# Editing a minibinder against a LuxR-type helix-turn-helix domain

The target is an HTH LuxR-type domain-containing protein from Bacteroidota: MYTGRYWVHLNMHHIPFSAPSVIVFNQRELMILNMIAEGLTNKEIGEKVFSSKRTVDSIRISMLRKSKSRNTAALIACSFRLGILT

The starting design is a 67-residue minibinder: SKEIAEKFKEAAKKLEDNADKEVEAVEKDDDDDDDDDDEDAKSYAKEAKDIKKSEKEILKEFEEEDG

Predicted complex (target, then binder):
């Protein structure tokens, strides 16, 4: 169920009939996701997005919950599967 | 999908290096960042182990999903 604003990656055009799961990350989450995949620390990410490392960690946890990922590695894997990361 | 597995492997290696660096920094310098250090240190150490384990499992899943 969509509430408010959301961004769905290009996978909406290629979703197979058996893939009902949709993950929506806003621009801030997408920026942080890309930086995590590059290996930046929470402190380094916070400097780039003008937030504390605590705030960055909170956003990371939010992305984990949205994607139902156990850890950051699973989050990155899911992101590659959906085409969010290339 | 083989290309995705390779890109994930590269990213996972960076995650492993970062997680190890975060654990080392916490253990080395307890006074700099001690607001919630007990919880942070446990979280970083667990994450590093989980990433190493999950990397192998996830790479296998990528290879199998193409079949």
């Amino acid at each position: 169920m969509y509430t408010g604003r959301y961004w769905v990656h290009l996978n909406m055009h290629h979703i197979p009939f058996s893939a009902p799961s949709v993950i929506v990350f806003n621009q801030r989450e997408l920026m942080i996701l890309n930086m995590i995949a590059e290996g930046l620390t929470n402190k380094e990410i916070g400097e780039k997005v003008f937030s504390s490392k605590r705030t960055v960690d909170s956003i990371r946890i939010s992305m984990l919950r949205k994607s139902k990922s156990r850890n950051t590695a699973a989050l990155i894997a899911c992101s590659f599967r959906l085409g969010i990361l290339t | 999908s083989k290309e995705i597995a390779e890109k994930f492997k590269e990213a996972a290696k960076k995650l492993e290096d970062n997680a190890d660096k975060e654990v080392e920094a916490v253990e080395k310098d307890d006074d700099d960042d001690d607001d919630d250090d007990d919880e942070d240190a446990k979280s970083y150490a667990k994450e590093a182990k989980d990433i190493k384990k999950s990397e192998k499992e996830i790479l296998k899943e990528f290879e199998e999903e193409d079949g």

The binder lays two helices across a nonpolar patch formed by target residues I36, A73, I76, A77 and F80. Around it lie a loop from G39 to T41, another holding R70 and N71, and the charged E38, R60 and R81.

All structures and binding effects here are computed, not measured. Each variant edits the best design so far, called the baseline, and is compared with it. Edited positions always belong to the binder.

## The G39 loop and the second helix

The first variant combines N18R and Y44L. In helix 1, N18 rests against target T41, while Y44 in helix 2 grazes target N42. Predicted binding is improved, and this becomes the baseline. L44 makes no lasting contact, but R18 lies along target I36, G39 and L40 and hydrogen-bonds to N42 and the L40 backbone. Its long stem and polar tip plausibly suit this loop despite the nearby positive charge of target R60, though the two edits are not separated.

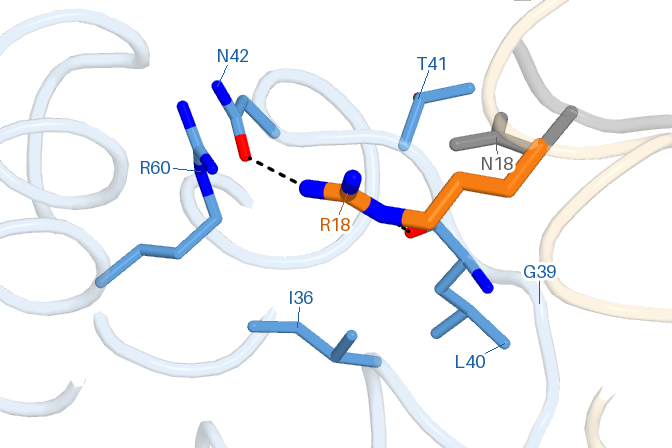
N18R beside target I36, G39, L40, N42 and R60, with the old side chain gray, the new one orange and target residues blue. Here and below, any dashes link polar atoms that lie close in one sampled model; the discussion ignores those that don't recur across predictions.

Next, R18I replaces that loop-binding arginine, and F62L changes a helix 2 residue lying against target R81. The variant ranks far worse, with no reliable placement on the target. Isoleucine cannot supply arginine's side-chain hydrogen bonds, which may matter.

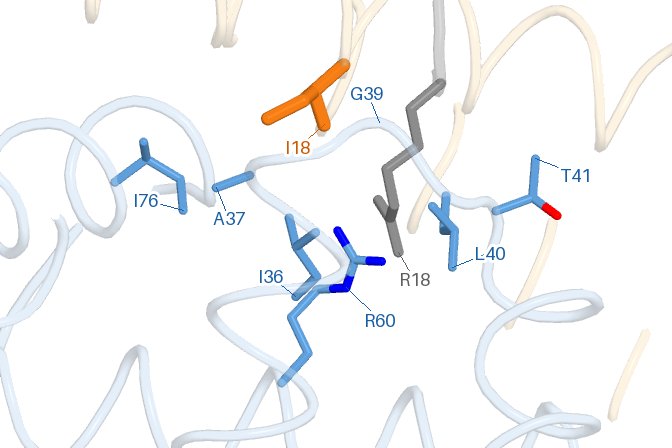
R18I near target I36, G39, L40 and T41.

F62L returns with S43R and E55S, all in helix 2. F62 touches target R81, S43 has no consistent partner, and E55 skims target A73. Computed binding goes up, and all three edits join the baseline. The contacts are essentially the same, so they do not explain the gain. Leucine is evidently acceptable at 62, which points to R18I as the previous variant's likely problem.

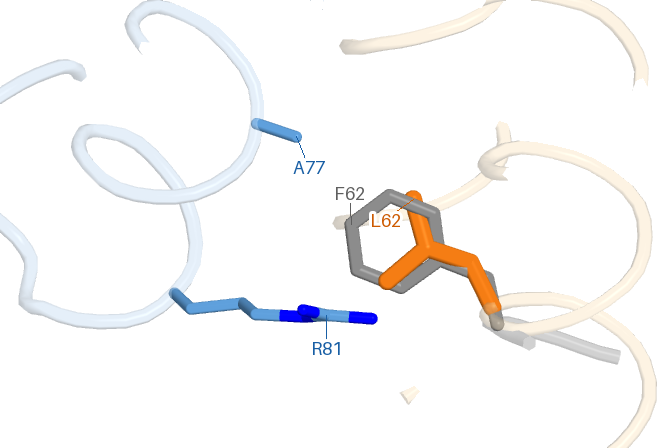
F62L next to target A77 and R81.

## The nonpolar patch and its rim

L15I and K21A both alter helix 1, where L15 nestles among target I36, T72, A73 and I76, and K21 leans on T41. Predicted binding is unchanged, so the baseline stays. I15 keeps all of leucine's partners, as suits a nonpolar residue of equal size. A21 only brushes T41, suggesting that this contact contributes little.

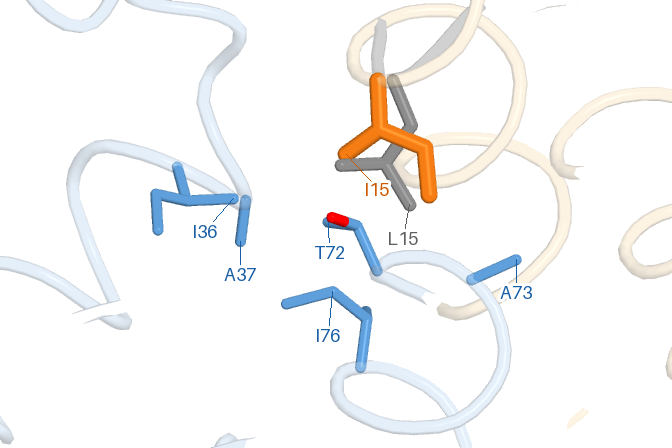
L15I among target I36, T72, A73 and I76.

I4Q, K7F and S54T come together. I4 lightly touches target F80 and R81, K7 lies against F80 and T86, and S54 hydrogen-bonds to N71. This combination ranks worse. T54 keeps the bond and adds contact with target A73 and A74, but neither Q4 nor F7 engages the target, and binder F8 loses F80. Weaker coverage of F80 may outweigh the added contacts.

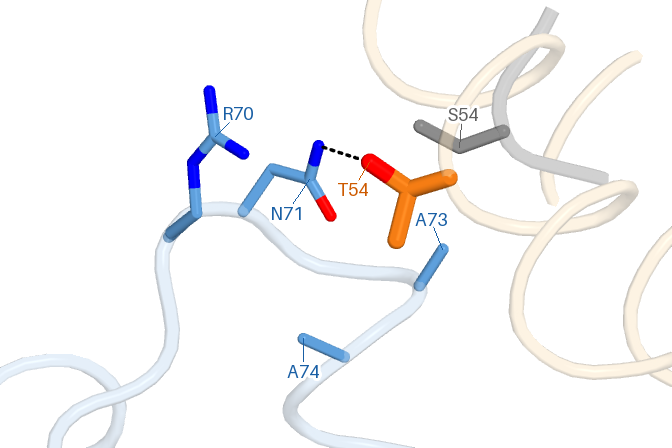
S54T beside target N71, A73 and A74.

K21R changes the lysine on target T41, and D50S changes a hydrogen-bond partner of target N71. Computed binding holds about level, and neither edit is kept. S50 still bonds to N71, while R21 adds a salt bridge to target E44 and a hydrogen bond to the G39 backbone. Exposed polar contacts compete with water, which may be why these bring no evident gain.

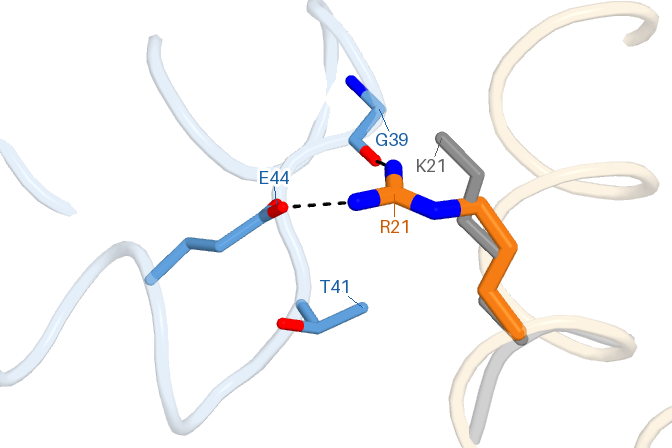
K21R with target G39, T41 and E44.

R18Y, S55L and L62V replace the arginine on the target's G39 loop, a serine grazing A73 and the leucine on R81. Predicted binding is sharply reduced. Y18 touches target G39 and T41 without arginine's hydrogen bonds, and the shorter V62 no longer holds R81. L55 gains contact with A73, but binder F8 and L15 both lose it, so the bulkier side chain may be displacing them.

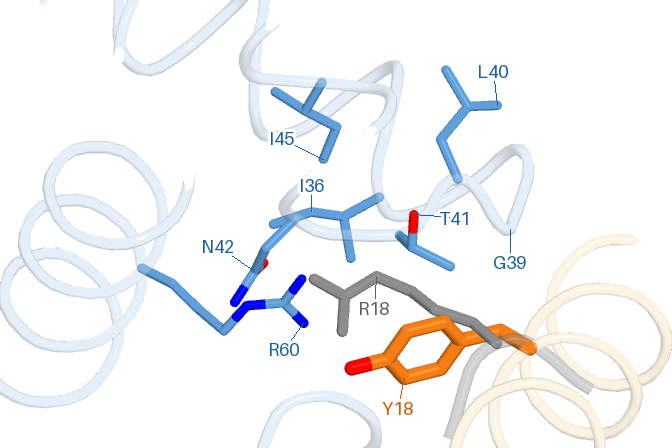
R18Y near target G39, L40, T41 and N42.

R18S shortens the loop-binding arginine, while S54D puts a charge on the serine bonded to target N71. The pair is predicted to diminish binding. D54 retains that bond and forms a salt bridge with target R70, but S18 reaches only G39. Binder F8 also loses target A73, and L15 loses I36 and I76, hinting that R18 helps seat helix 1.

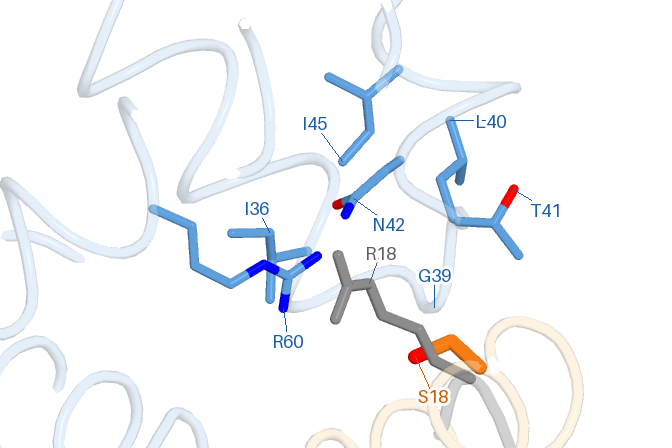
R18S with target I36, G39, L40 and N42.

F8Y adds a hydroxyl to the ring sitting on target A73, I76, A77 and F80, and E47M replaces a helix 2 glutamate in faint contact with R60. Computed binding goes down steeply. Y8 keeps only I76 and A77, and M47 settles against target T72. The hydroxyl may fit poorly in a nonpolar patch, though removing a negative charge near R60 could also be costly.

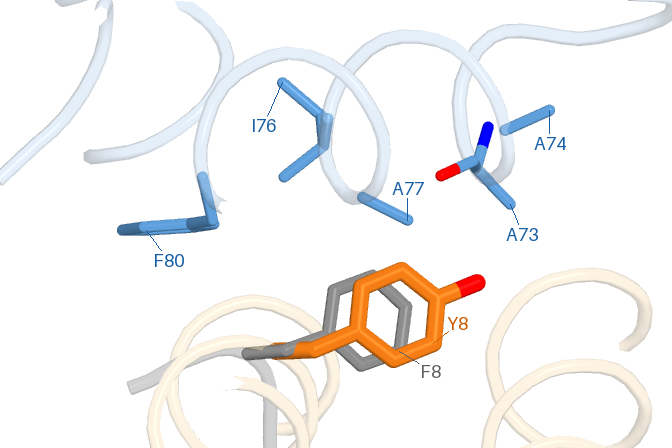
F8Y against target A73, I76, A77 and F80.

## Around N71 and F80

D50S appears again, now with I51V. D50 hydrogen-bonds to target N71, and I51 skims N71, T72 and A73. The variant ranks about the same and is not adopted. S50 maintains the bonding, and V51 makes the same light contacts. Position 50 appears to work without a charge.

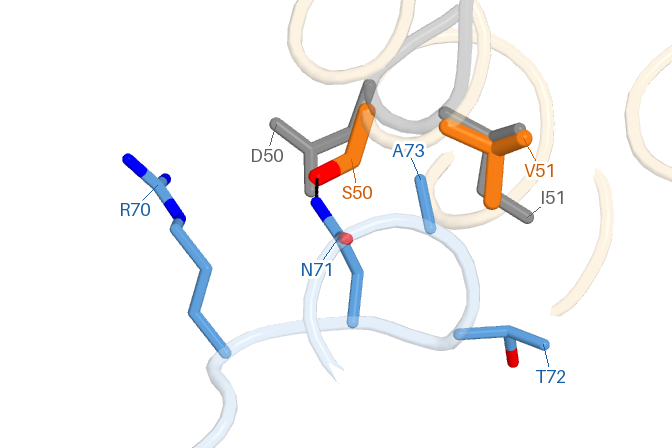
I51V and D50S beside target N71, T72 and A73.

K7F is paired with E57N. K7 lies against target F80 and T86, and E57 in helix 2 forms a salt bridge with R70. Predicted binding is greatly reduced, and the binder has no dependable docked position. Asparagine gives up the charge pairing, and phenylalanine failed to take over lysine's contacts earlier, so either edit could be responsible.

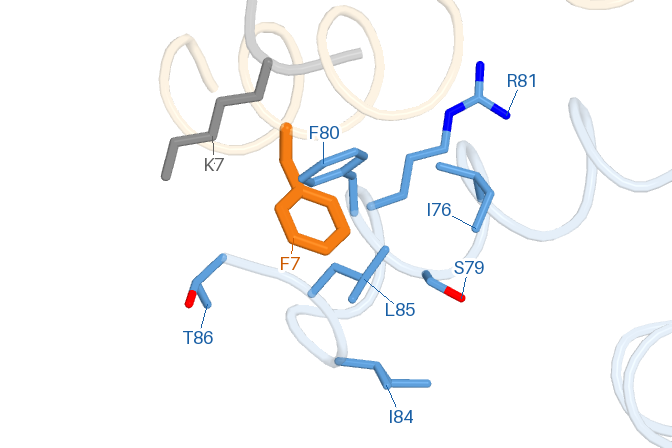
K7F near target F80 and T86, with the variant laid onto the baseline's pose.

## Along the first helix

R18S and E22Q both address the same stretch of the target: R18 spans I36 to N42, while E22 touches T41 and N42 and hydrogen-bonds to the N42 backbone. The result ranks worse. Q22 keeps the backbone bond, though it fits less closely against N42. S18 again touches only G39, and binder F8 and L15 shed the same contacts as before.

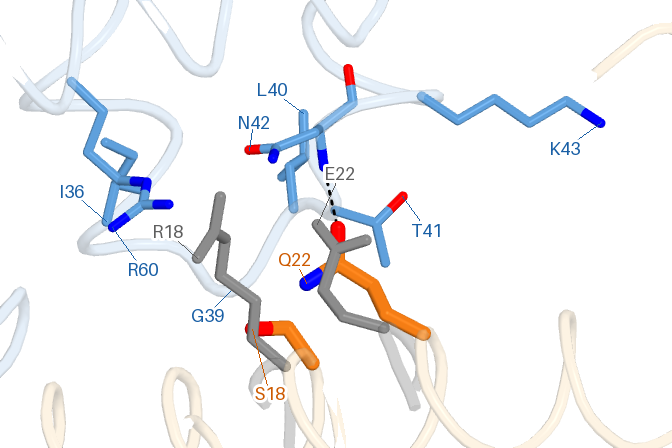
R18S and E22Q along target G39, L40, T41 and N42.

K7R, at the lysine on target F80 and T86, then accompanies R18S at the loop-binding arginine. Computed binding goes down. R7 retains F80 but loses T86, and the familiar losses at binder F8 and L15 recur. Seeing them with three different companion edits makes R18S their likely cause.

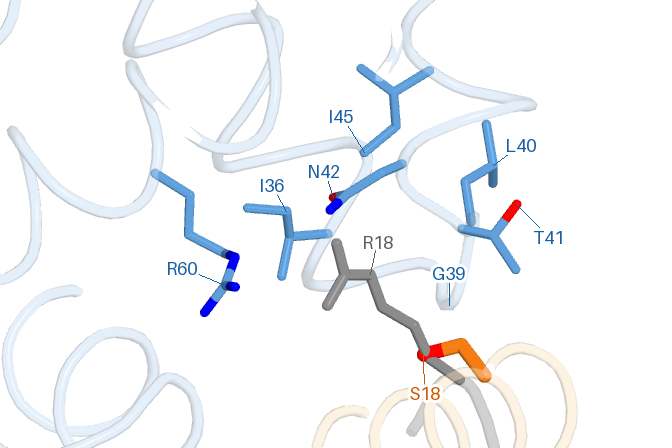
R18S near target I36, G39, L40 and N42.

L15V, E22Q and S54D change the leucine in the nonpolar patch, the glutamate on target T41 and N42, and the serine on N71. Together they are predicted to diminish binding. V15 keeps target I36 and T72 but loses A73 and I76, suggesting that valine is too small where isoleucine sufficed. Q22 keeps its backbone bond and D54 again pairs with target R70, while binder D50 loses its bond to N71.

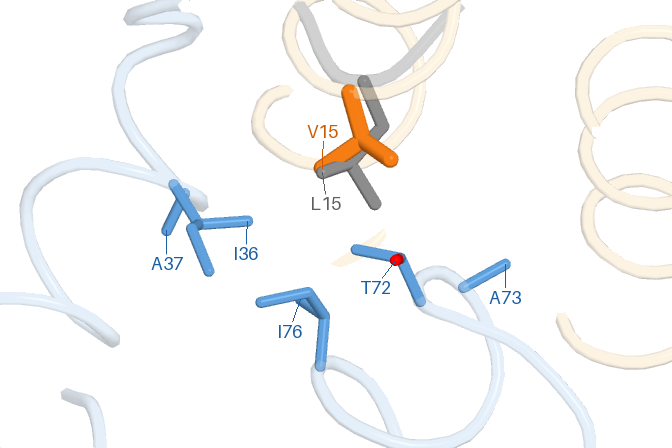
L15V among target I36, T72, A73 and I76.

## Across both helices

A11V, E47M and I58T alter an alanine against target F80, the glutamate near R60, and a helix 2 isoleucine covering A73, A74 and A77. This variant ranks far worse. V11 adds target A37 and M47 touches R60, but T58 only grazes A73 and A77. A smaller, polar residue probably covers these alanines poorly, although E47M has now featured in two steep drops.

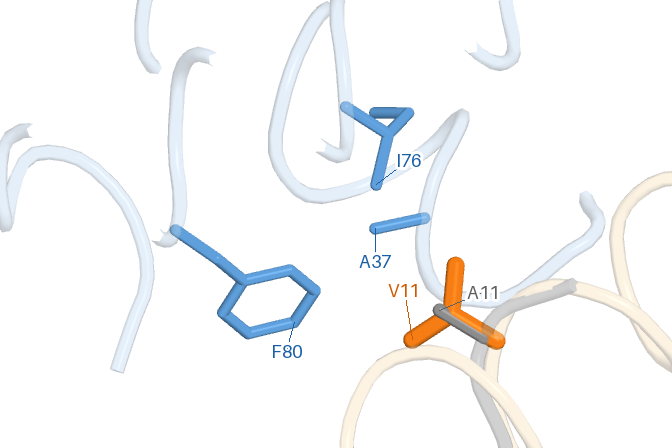
A11V beside target A37, I76 and F80.

E22Y replaces the glutamate bonded to the target's N42 backbone, and E65D shortens a helix 2 residue salt-bridged to R81. Computed binding falls a long way. The binder shifts, both interactions disappear, and binder F8 and L15 lose part of their hold on the patch. These glutamates may pin opposite ends of the interface.

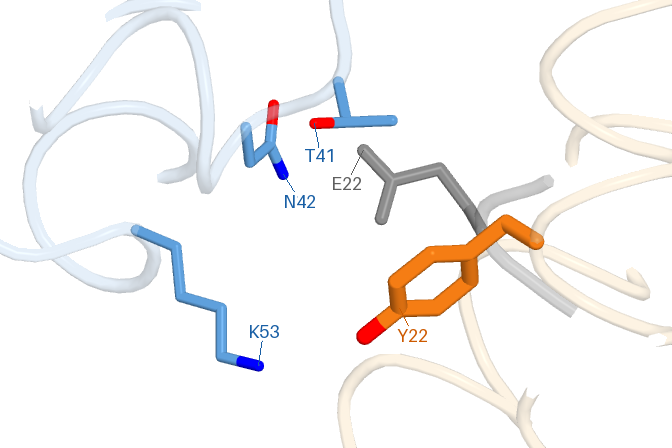
E22Y near target T41, N42 and K53.

I4W, R18K and S54L replace a residue brushing target F80 and R81, the arginine on the G39 loop, and the serine bonded to N71. Predicted binding is reduced. In a shifted pose, W4 lies against F80 and R81, and L54 trades the N71 bond for contact with A73. K18 bonds to the backbone of target E38 instead of L40, suggesting that positive charge alone does not reproduce arginine's fit.

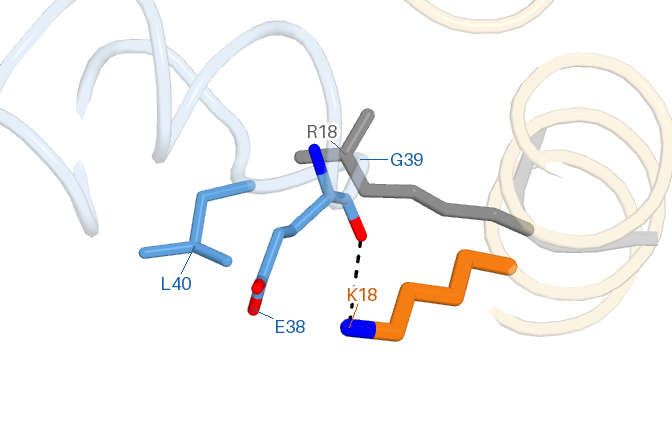
R18K with target E38, G39 and L40, with the old binder laid onto the new pose.

## What the target wants

The best design comes from the third variant and carries N18R, S43R, Y44L, E55S and F62L. It ranks far better than the start, with a confidently predicted interface.

Its sequence is: SKEIAEKFKEAAKKLEDRADKEVEAVEKDDDDDDDDDDEDAKRLAKEAKDIKKSSKEILKELEEEDG

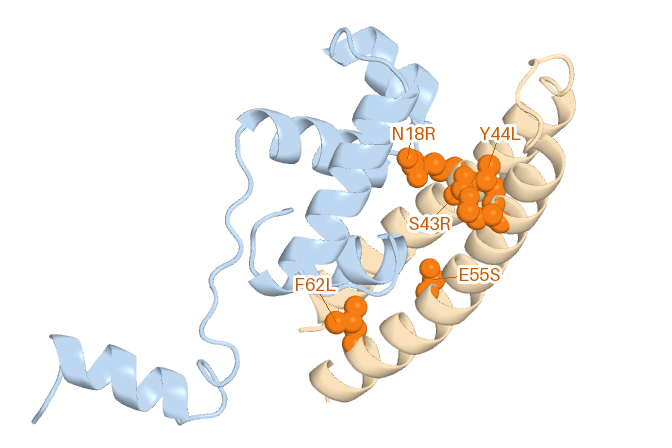
The final complex, with the target pale blue, the binder pale orange and side chains that differ from the start as orange spheres.

The predictions favor a nonpolar center on the binder: phenylalanine at 8, leucine or isoleucine at 15 and isoleucine at 58, covering target I36, A73, I76, A77 and F80. The best-supported preference is arginine at 18, which both lies along the G39 loop and hydrogen-bonds to it. Every variant replacing it ranks worse, though always with other edits present.

Around the rim, the predictions favor keeping binder K7 on target F80 and T86, E22 on N42, a small polar S54 on N71, and L62 on R81. Binder K14 pairs with target E38, E57 with R70, and E61 and E65 with R81. Positions 21, 50 and 51 tolerate the substitutions tried.

The models argue against shrinking the central residues or making them polar, against aromatics at 7, 18 and 22, and against methionine at 47, although each warning rests on combined edits. Extra contacts at the rim do not boost predicted binding when the center or the hold on the loop is lost.